# Reading a minibinder interface through its side-chain swaps

The target was a protein from Rhodopila globiformis that contains a polymerase beta nucleotidyltransferase domain. The site considered here was mostly helical, with a mixture of charged and nonpolar side chains.

Target sequence: MGSSAELLQRFRRDAERLYPVRLDRAILFGSRARGDAREDSDWDIALFIADFDRGRESRPLNFLCADYRLRGLKVSAIGLPTNRHGVDPGLLKHIDHDGVSL

The starting design was a helical minibinder of 64 residues: MSPERREELREEFGRLFLEYLMVLLDEDEESAKQHFSEKIAHYSPEDQKVLWEFFNERMKEPKQ

Here is the predicted structure of the unmutated complex.
């Protein structure tokens, strides 16, 4: 038990619980979203979280990712403010063009 | 400990670790660790040892 699809859905639910009411969207992007991923590719996920402060709030998210990597899902998740302020435009372009809602 | 019991504890640990992370986000590492300790106090000593093993495994940081 623990197919990638199941683990992704569990990850999405755990992230929502970690940032309750604040998690707006979880977007899979990158090679997994495009369909050109290799076997060892990360699962790139953008989490749009209201008022997210990457400097103060990323550590619990990083531990959650590490937990999922130990369970066999190589998730690479980043938290981003829902208003996109201060977010690298190149990253946003990848998310907007390739992204799939979880 | 049987493999079956160990797997049960791994599932329970997943929920306990999420609670740890929620407290870590809202407070600090000391408070979060205390919360985890309190939440597992009713398990047998053998089970608590395994739950701490899982906790310590998750808290390892890769060499940078």
């Amino acid at each position: 038990m623990g197919s990638s699809a199941e683990l992704l859905q569990r990850f999405r639910r755990d992230a929502e619980r970690l940032y309750p009411v604040r998690l707006d969207r979880a977007i899979l992007f990158g090679s997994r979203a495009r369909g050109d991923a290799r076997e060892d590719s990360d699962w790139d996920i953008a989490l749009f979280i209201a008022d997210f402060d990457r400097g103060r709030e990323s550590r619990p998210l990083n531990f959650l990712c590490a937990d999922y990597r130990l369970r066999g899902l190589k998730v690479s998740a980043i938290g981003l403010p829902t208003n996109r302020h201060g977010v690298d435009p190149g990253l946003l372009k990848h998310i907007d063009h390739d992204g799939v809602s979880l | 400990m049987s493999p079956e019991r160990r797997e049960e504890l791994r599932e329970e640990f997943g929920r306990l670790f999420l609670e740890y992370l929620m407290v870590l986000l809202d407070e600090d590492e000391e408070s979060a660790k205390q919360h985890f300790s309190e939440k597992i106090a009713h398990y047998s000593p053998e089970d608590q040892k395994v739950l701490w093993e899982f906790f310590n495994e998750r808290m390892k940081e890769p060499k940078q």

All structures were predicted, and every outcome was computed from them rather than measured. Each variant was built on the best design so far, called the baseline, and compared with it. The first baseline, the starting design, could not be placed reliably on the target.

## F17Y/L21M/E57K/R58Q

With F17Y/L21M/E57K/R58Q, the binder was predicted to hold more loosely than the baseline. The swaps altered two nonpolar residues in its first helix and two charged ones in its third. Neither design had a dependable placement, so contacts could not explain the decline.

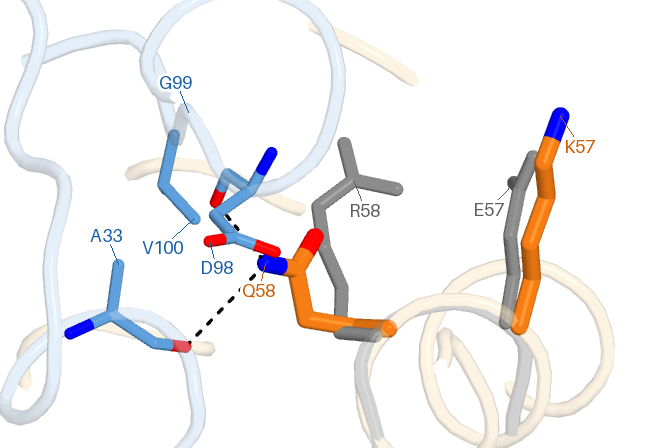
R58Q and E57K near target Ala33, Asp98, Gly99 and Val100, with the old binder laid onto the new pose; old side chains are gray, new ones orange and target residues blue. Here and below, any dashes link polar atoms that lie close in one sampled model; the text goes by what most predictions agree on, which may be fewer bonds.

## F17Y

The F17Y variant probably bound the target worse. Adding a hydroxyl to this ring in the binder's first helix was unfavorable even alone, though the uncertain placement left the reason unknown.

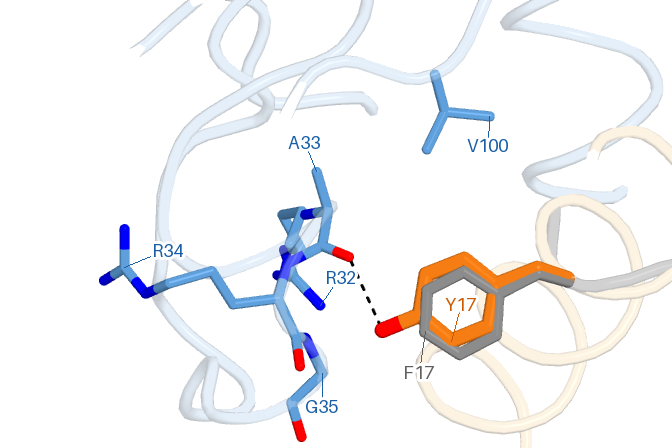
F17Y near target Arg32, Ala33, Arg34 and Val100, with the old binder laid onto the new pose.

## L25F

L25F on the binder sent predicted binding down. An aromatic ring replaced a branched side chain in the first helix, with no trustworthy contacts to compare before or after.

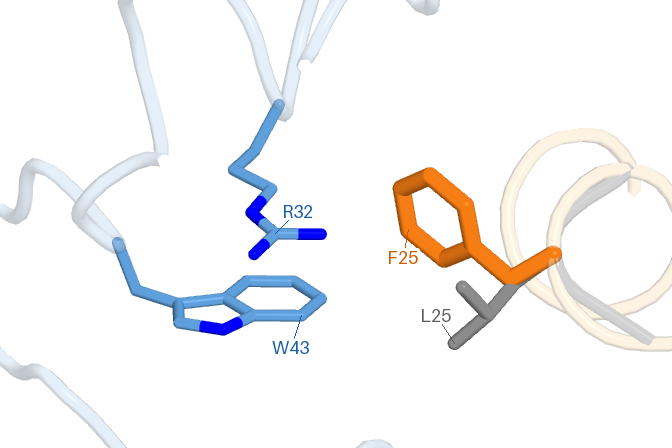
L25F near target Arg32 and Trp43, with the old binder laid onto the new pose.

## E11Q/F17V/L25N/R58Y

E11Q/F17V/L25N/R58Y was set against the baseline, and its predicted binding was judged worse. The binder lost two charges, a ring at position 17 and nonpolar character at position 25. Its placement stayed unresolved, and no single swap could be blamed.

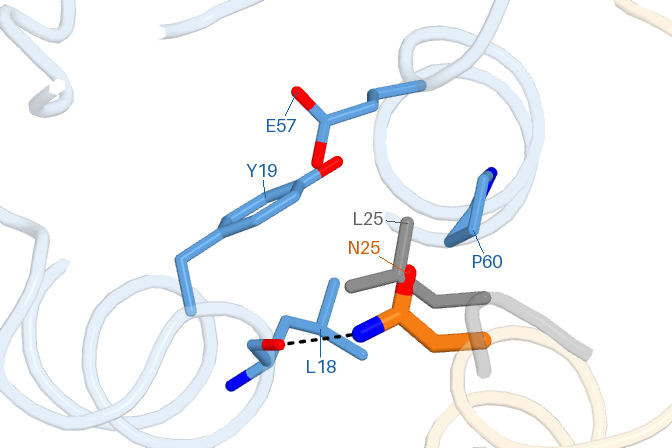
L25N with target Leu18, Tyr19, Glu57 and Pro60.

## L18F/L21A/L24Y/E29L

With L18F/L21A/L24Y/E29L, binding was expected to be looser than the baseline's. These swaps redistributed bulk along the binder's first helix and removed an acid from the second, without yielding an interpretable interface.

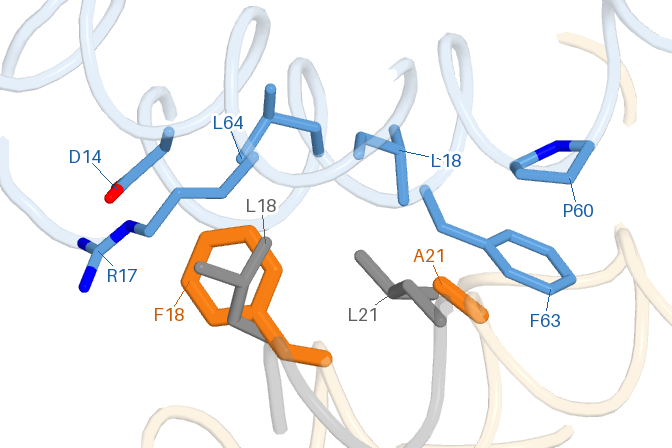
L18F and L21A with target Asp14, Arg17, Leu18, Pro60, Phe63 and Leu64.

## P62V

The P62V variant probably bound the target far better. The binder now took up a well-defined position, with Val62, in its third helix, resting against target Phe63. Valine offers a compact nonpolar surface to that ring and restores the backbone NH that proline lacks, so either packing or a steadier helix may have helped. This variant became the baseline.

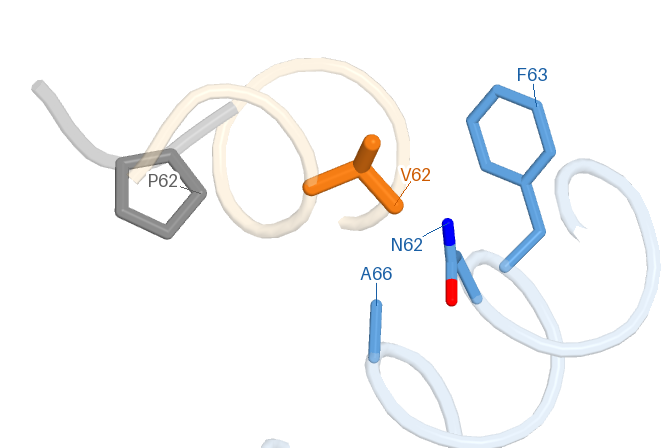
P62V near target Asn62, Phe63 and Ala66, with the old binder laid onto the new pose.

## L21M/E57I/R58E/M59I

L21M/E57I/R58E/M59I on the binder brought predicted binding sharply down, and the placement became uncertain again. In the baseline, binder Leu21 had lain against target Phe63 and Leu64, binder Met59 had met the same Phe63, and binder Glu57 had only grazed target Leu70. Binder Arg58 had formed a salt bridge with target Asp67. A glutamate there would face another acid, a plausible but unisolated cause.

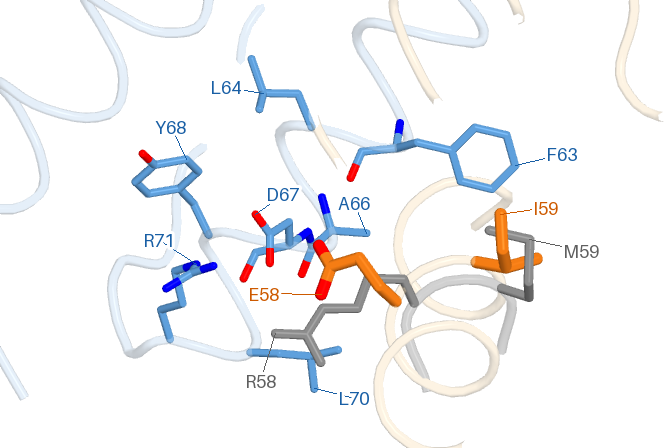
R58E and M59I near target Phe63, Asp67, Leu70 and Arg71, with the variant laid onto the earlier design's pose.

## F17L/L21V/E61Q

Compared with the baseline, F17L/L21V/E61Q was judged far worse in predicted binding and had no reliable placement. Binder Phe17 and Leu21 had both leaned on target Phe63, and smaller side chains may have left that ring poorly covered. Glutamine also lacked the charge with which binder Glu61 had paired with target Arg69.

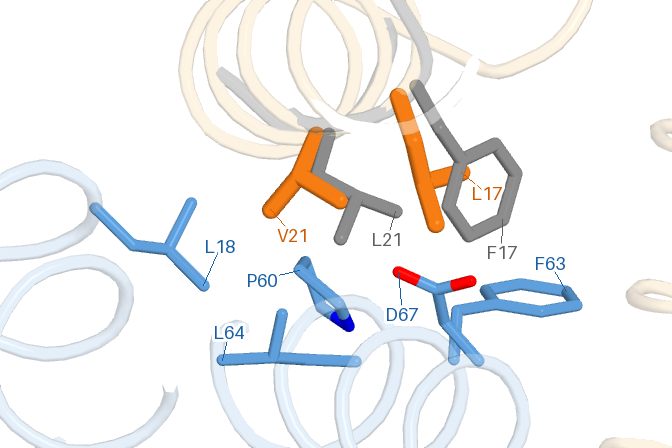
L21V and F17L near target Leu18, Pro60, Phe63, Leu64 and Asp67, with the variant laid onto the earlier design's pose.

## R10A/Y20F/L21I

With R10A/Y20F/L21I, the binder was predicted to hold more tightly than the baseline. Binder Tyr20 had made no lasting contact, whereas Phe20 reached target Phe63. Binder Ile21 kept the leucine's contacts with target Phe63 and Leu64 and extended to Leu18 and Pro60. Binder Arg10 had brushed the similarly charged target Arg71, while Ala10 made a backbone hydrogen bond to it.

Nearby, binder Leu18 gained contact with target Leu18 as binder Met22 lost it. Fuller nonpolar packing and less repulsion could both have contributed, and all three swaps were carried forward.

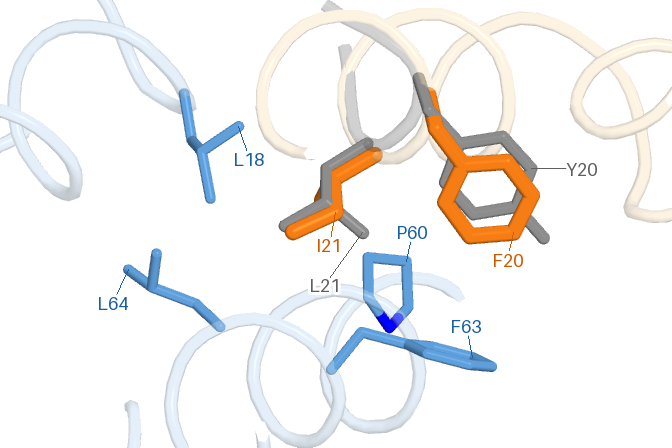
L21I and Y20F with target Leu18, Pro60, Phe63 and Leu64.

## V62I

The V62I variant probably bound the target far worse. Binder Val62 had nestled against target Asn62 and Phe63; isoleucine kept Phe63 but traded Asn62 for Ala66. So large a penalty for one extra carbon suggested a tight fit, although this modest shift in contacts did not fully explain it.

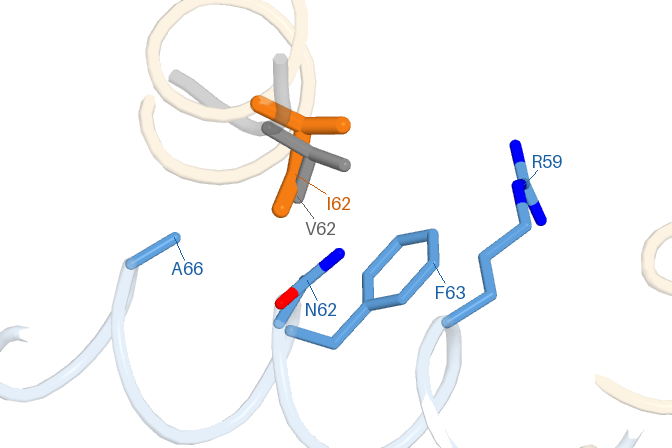
V62I with target Arg59, Asn62, Phe63 and Ala66.

## L18W/F20W/R58Y

L18W/F20W/R58Y on the binder lowered predicted binding greatly and left its position unclear. Binder Leu18 had fitted against target Asp14, Arg17 and Leu18, and binder Phe20 against target Phe63. Tryptophans may have been too bulky for those spaces, while tyrosine could not reproduce the salt bridge from binder Arg58 to target Asp67.

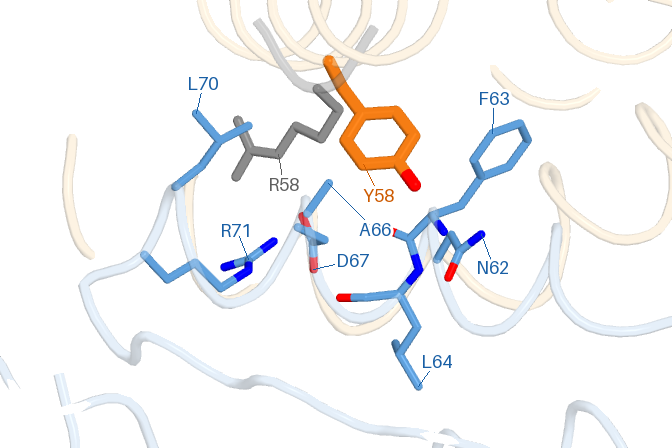
R58Y with target Phe63, Ala66, Asp67, Leu70 and Arg71.

## P45E

P45E was weighed against the baseline, and its predicted binding was judged about equal. Neither residue at this position in the binder's third helix made sustained contact with the target, which probably explained the indifference. The baseline kept its proline.

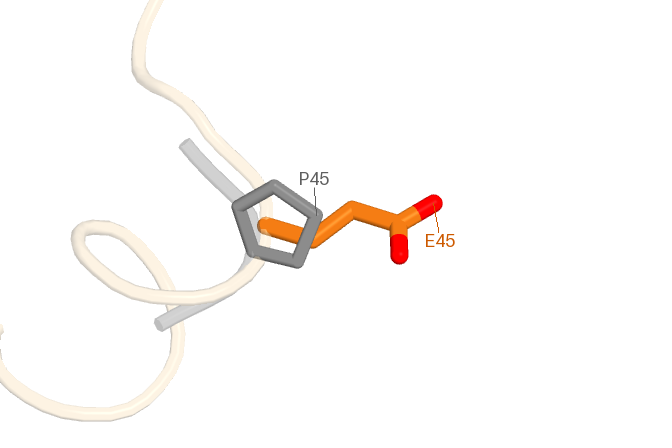
P45E, with no target residue close enough to be drawn.

## I21K/L24V/E57L

With I21K/L24V/E57L, binding was expected to be far looser than the baseline's, and no dependable placement emerged. Binder Ile21 had sat among target Leu18, Pro60, Phe63 and Leu64, nonpolar surroundings in which a lysine's charge would be costly to bury. That seemed the likeliest cause, although binder Leu24 had also touched target Pro60 and Phe63, and binder Glu57 had skimmed target Leu70.

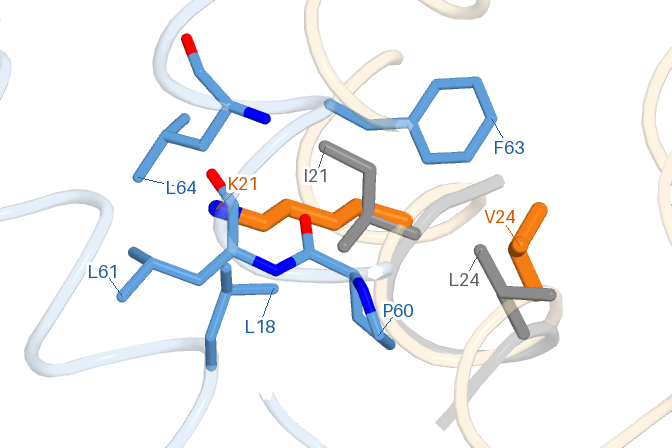
I21K and L24V near target Leu18, Pro60, Phe63 and Leu64, with the variant laid onto the earlier design's pose.

## L18Q/R58Q/E61P

The L18Q/R58Q/E61P variant probably bound the target far worse, and it could not be positioned with confidence. A polar amide replaced the binder leucine that had covered target Leu18. The other swaps removed the charges that had paired with target Asp67 and Arg69, and proline may also have distorted the binder's third helix. These effects could not be separated.

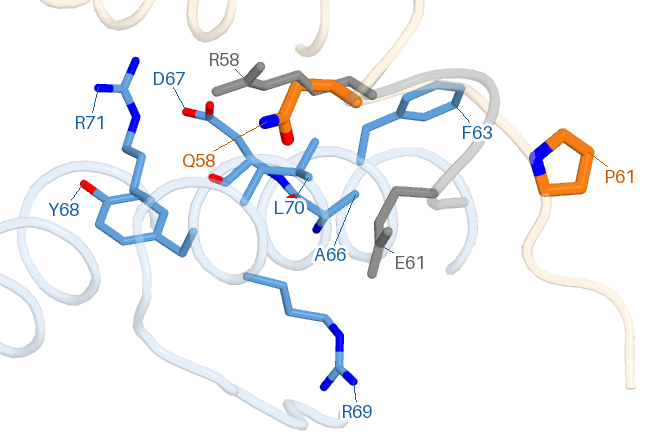
R58Q and E61P near target Ala66, Asp67, Arg69 and Leu70, with the variant laid onto the earlier design's pose.

## G14P/M22R/L24A/E61L

G14P/M22R/L24A/E61L on the binder sent predicted binding up. Binder Gly14 had only grazed target Asp67 and Arg71, whereas Pro14 packed against Arg71. Binder Leu61 gave up the glutamate's salt bridge to target Arg69 but stayed on Ala66 and Leu70, nonpolar partners that suit leucine. Binder Glu29 gained contact with target Phe63, and binder Arg58 reached target Ala66 and no longer lay close to the positive charge of target Arg71.

There were losses too. Binder Met22 had rested on target Arg17, and binder Leu24 on target Pro60 and Phe63, but Arg22 and Ala24 merely brushed target Leu18 and Pro60, respectively. The hydrogen bond from binder Ala10 disappeared, as did a salt bridge between binder Glu11 and target Arg10. Better fit apparently outweighed these losses, and the four swaps entered the baseline together.

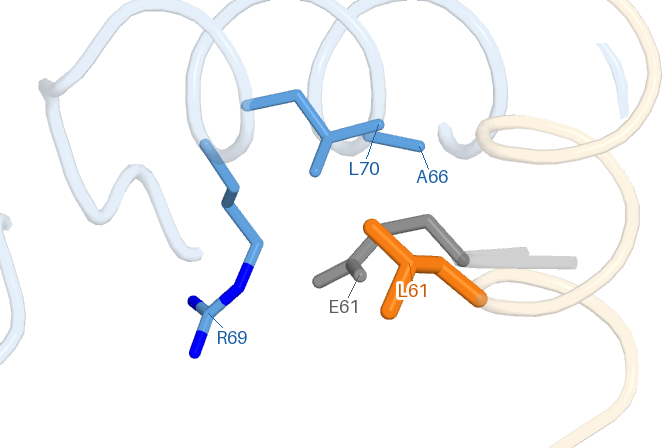
E61L with target Ala66, Arg69 and Leu70.

## F20Y/R22L/A24L/L25M

Against the baseline, the predicted binding of F20Y/R22L/A24L/L25M was judged far worse. Binder Tyr20 still met target Phe63, binder Leu24 regained that ring, and binder Leu22 settled on target Arg17 and Leu18. However, binder Met25 lacked the leucine's contact with target Glu57 and its backbone hydrogen bond to target Arg56. Binder Leu18 and Glu29 also slipped off target Leu18 and Phe63, respectively. The added bulk may have made new contacts at the expense of the overall fit.

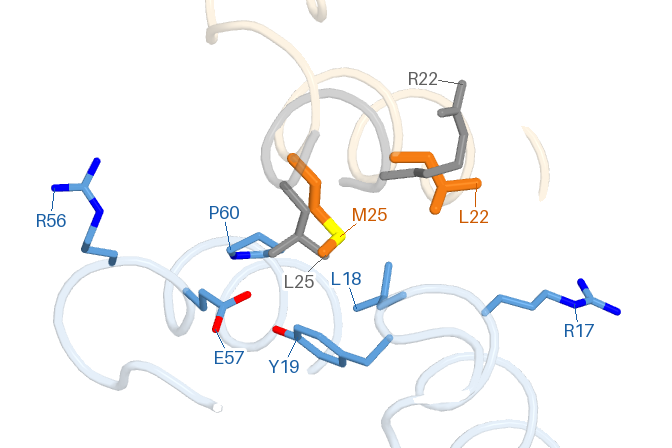
L25M and R22L with target Arg17, Leu18, Tyr19, Arg56, Glu57 and Pro60.

## L25F in the later baseline

With L25F, the binder was predicted to hold more loosely than the baseline. Binder Leu25 had packed among target Leu18, Tyr19, Glu57 and Pro60. Phenylalanine kept only Glu57 and Pro60 and lost the backbone hydrogen bond to target Arg56, though binder Glu29 gained packing against target Arg59. This lone swap suggested that the site preferred leucine's branched shape to a flat ring.

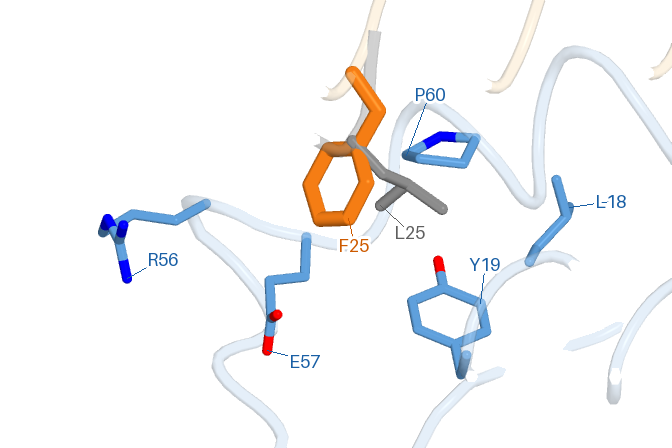
L25F with target Leu18, Tyr19, Arg56, Glu57 and Pro60.

## R22K/L25V/E29Q/R58A

The R22K/L25V/E29Q/R58A variant probably bound the target far worse, and its placement was unresolved. The swaps removed the charges that had linked binder Glu29 to target Arg59 and binder Arg58 to target Asp67. Valine may also have been too short to fill the space of binder Leu25. Binder Arg22 had hardly touched the target, making its conservative replacement a less likely cause.

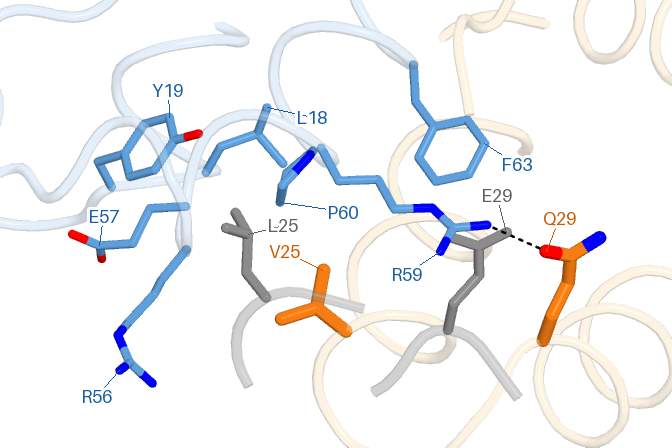
L25V and E29Q with target Leu18, Tyr19, Glu57, Arg59, Pro60 and Phe63.

## The final design and what the target wanted

The best design carried R10A/G14P/Y20F/L21I/M22R/L24A/E61L/P62V. It had a confidently modelled interface and was predicted to bind far better than the starting design.

Final sequence: MSPERREELAEEFPRLFLEFIRVALDEDEESAKQHFSEKIAHYSPEDQKVLWEFFNERMKLVKQ

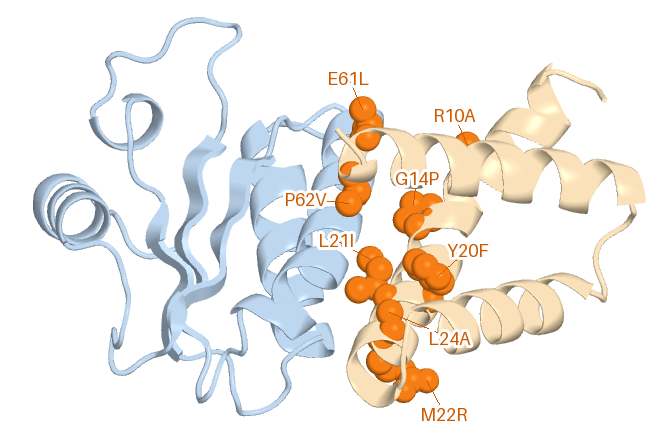
The whole final complex, with the target pale blue, the binder pale orange and side chains that differ from the start as orange spheres.

The predictions favored a close nonpolar fit around target Phe63, supplied by binder Phe17, Phe20, Ile21, Met59 and Val62. Medium-sized branched side chains at binder positions 18, 21 and 25 covered target Leu18, with the latter two also meeting Pro60. Binder Leu61 lay on target Ala66 and Leu70, and binder Pro14 on target Arg71. Single swaps gave the clearest evidence, favoring valine over proline or isoleucine at binder position 62 and leucine over phenylalanine at 25.

Around this core, the predictions favored complementary charges: binder Arg58 opposite target Asp67, and binder Glu29 opposite target Arg59. Every variant that replaced either fared worse, though always in company with other swaps. With the same caveat, the predictions argued against charged or polar residues at binder positions 18, 21 and 25, smaller side chains at 17, and large aromatic ones at 18 and 20. Overall, they favored nonpolar side chains sized to their spaces, flanked by matching charges.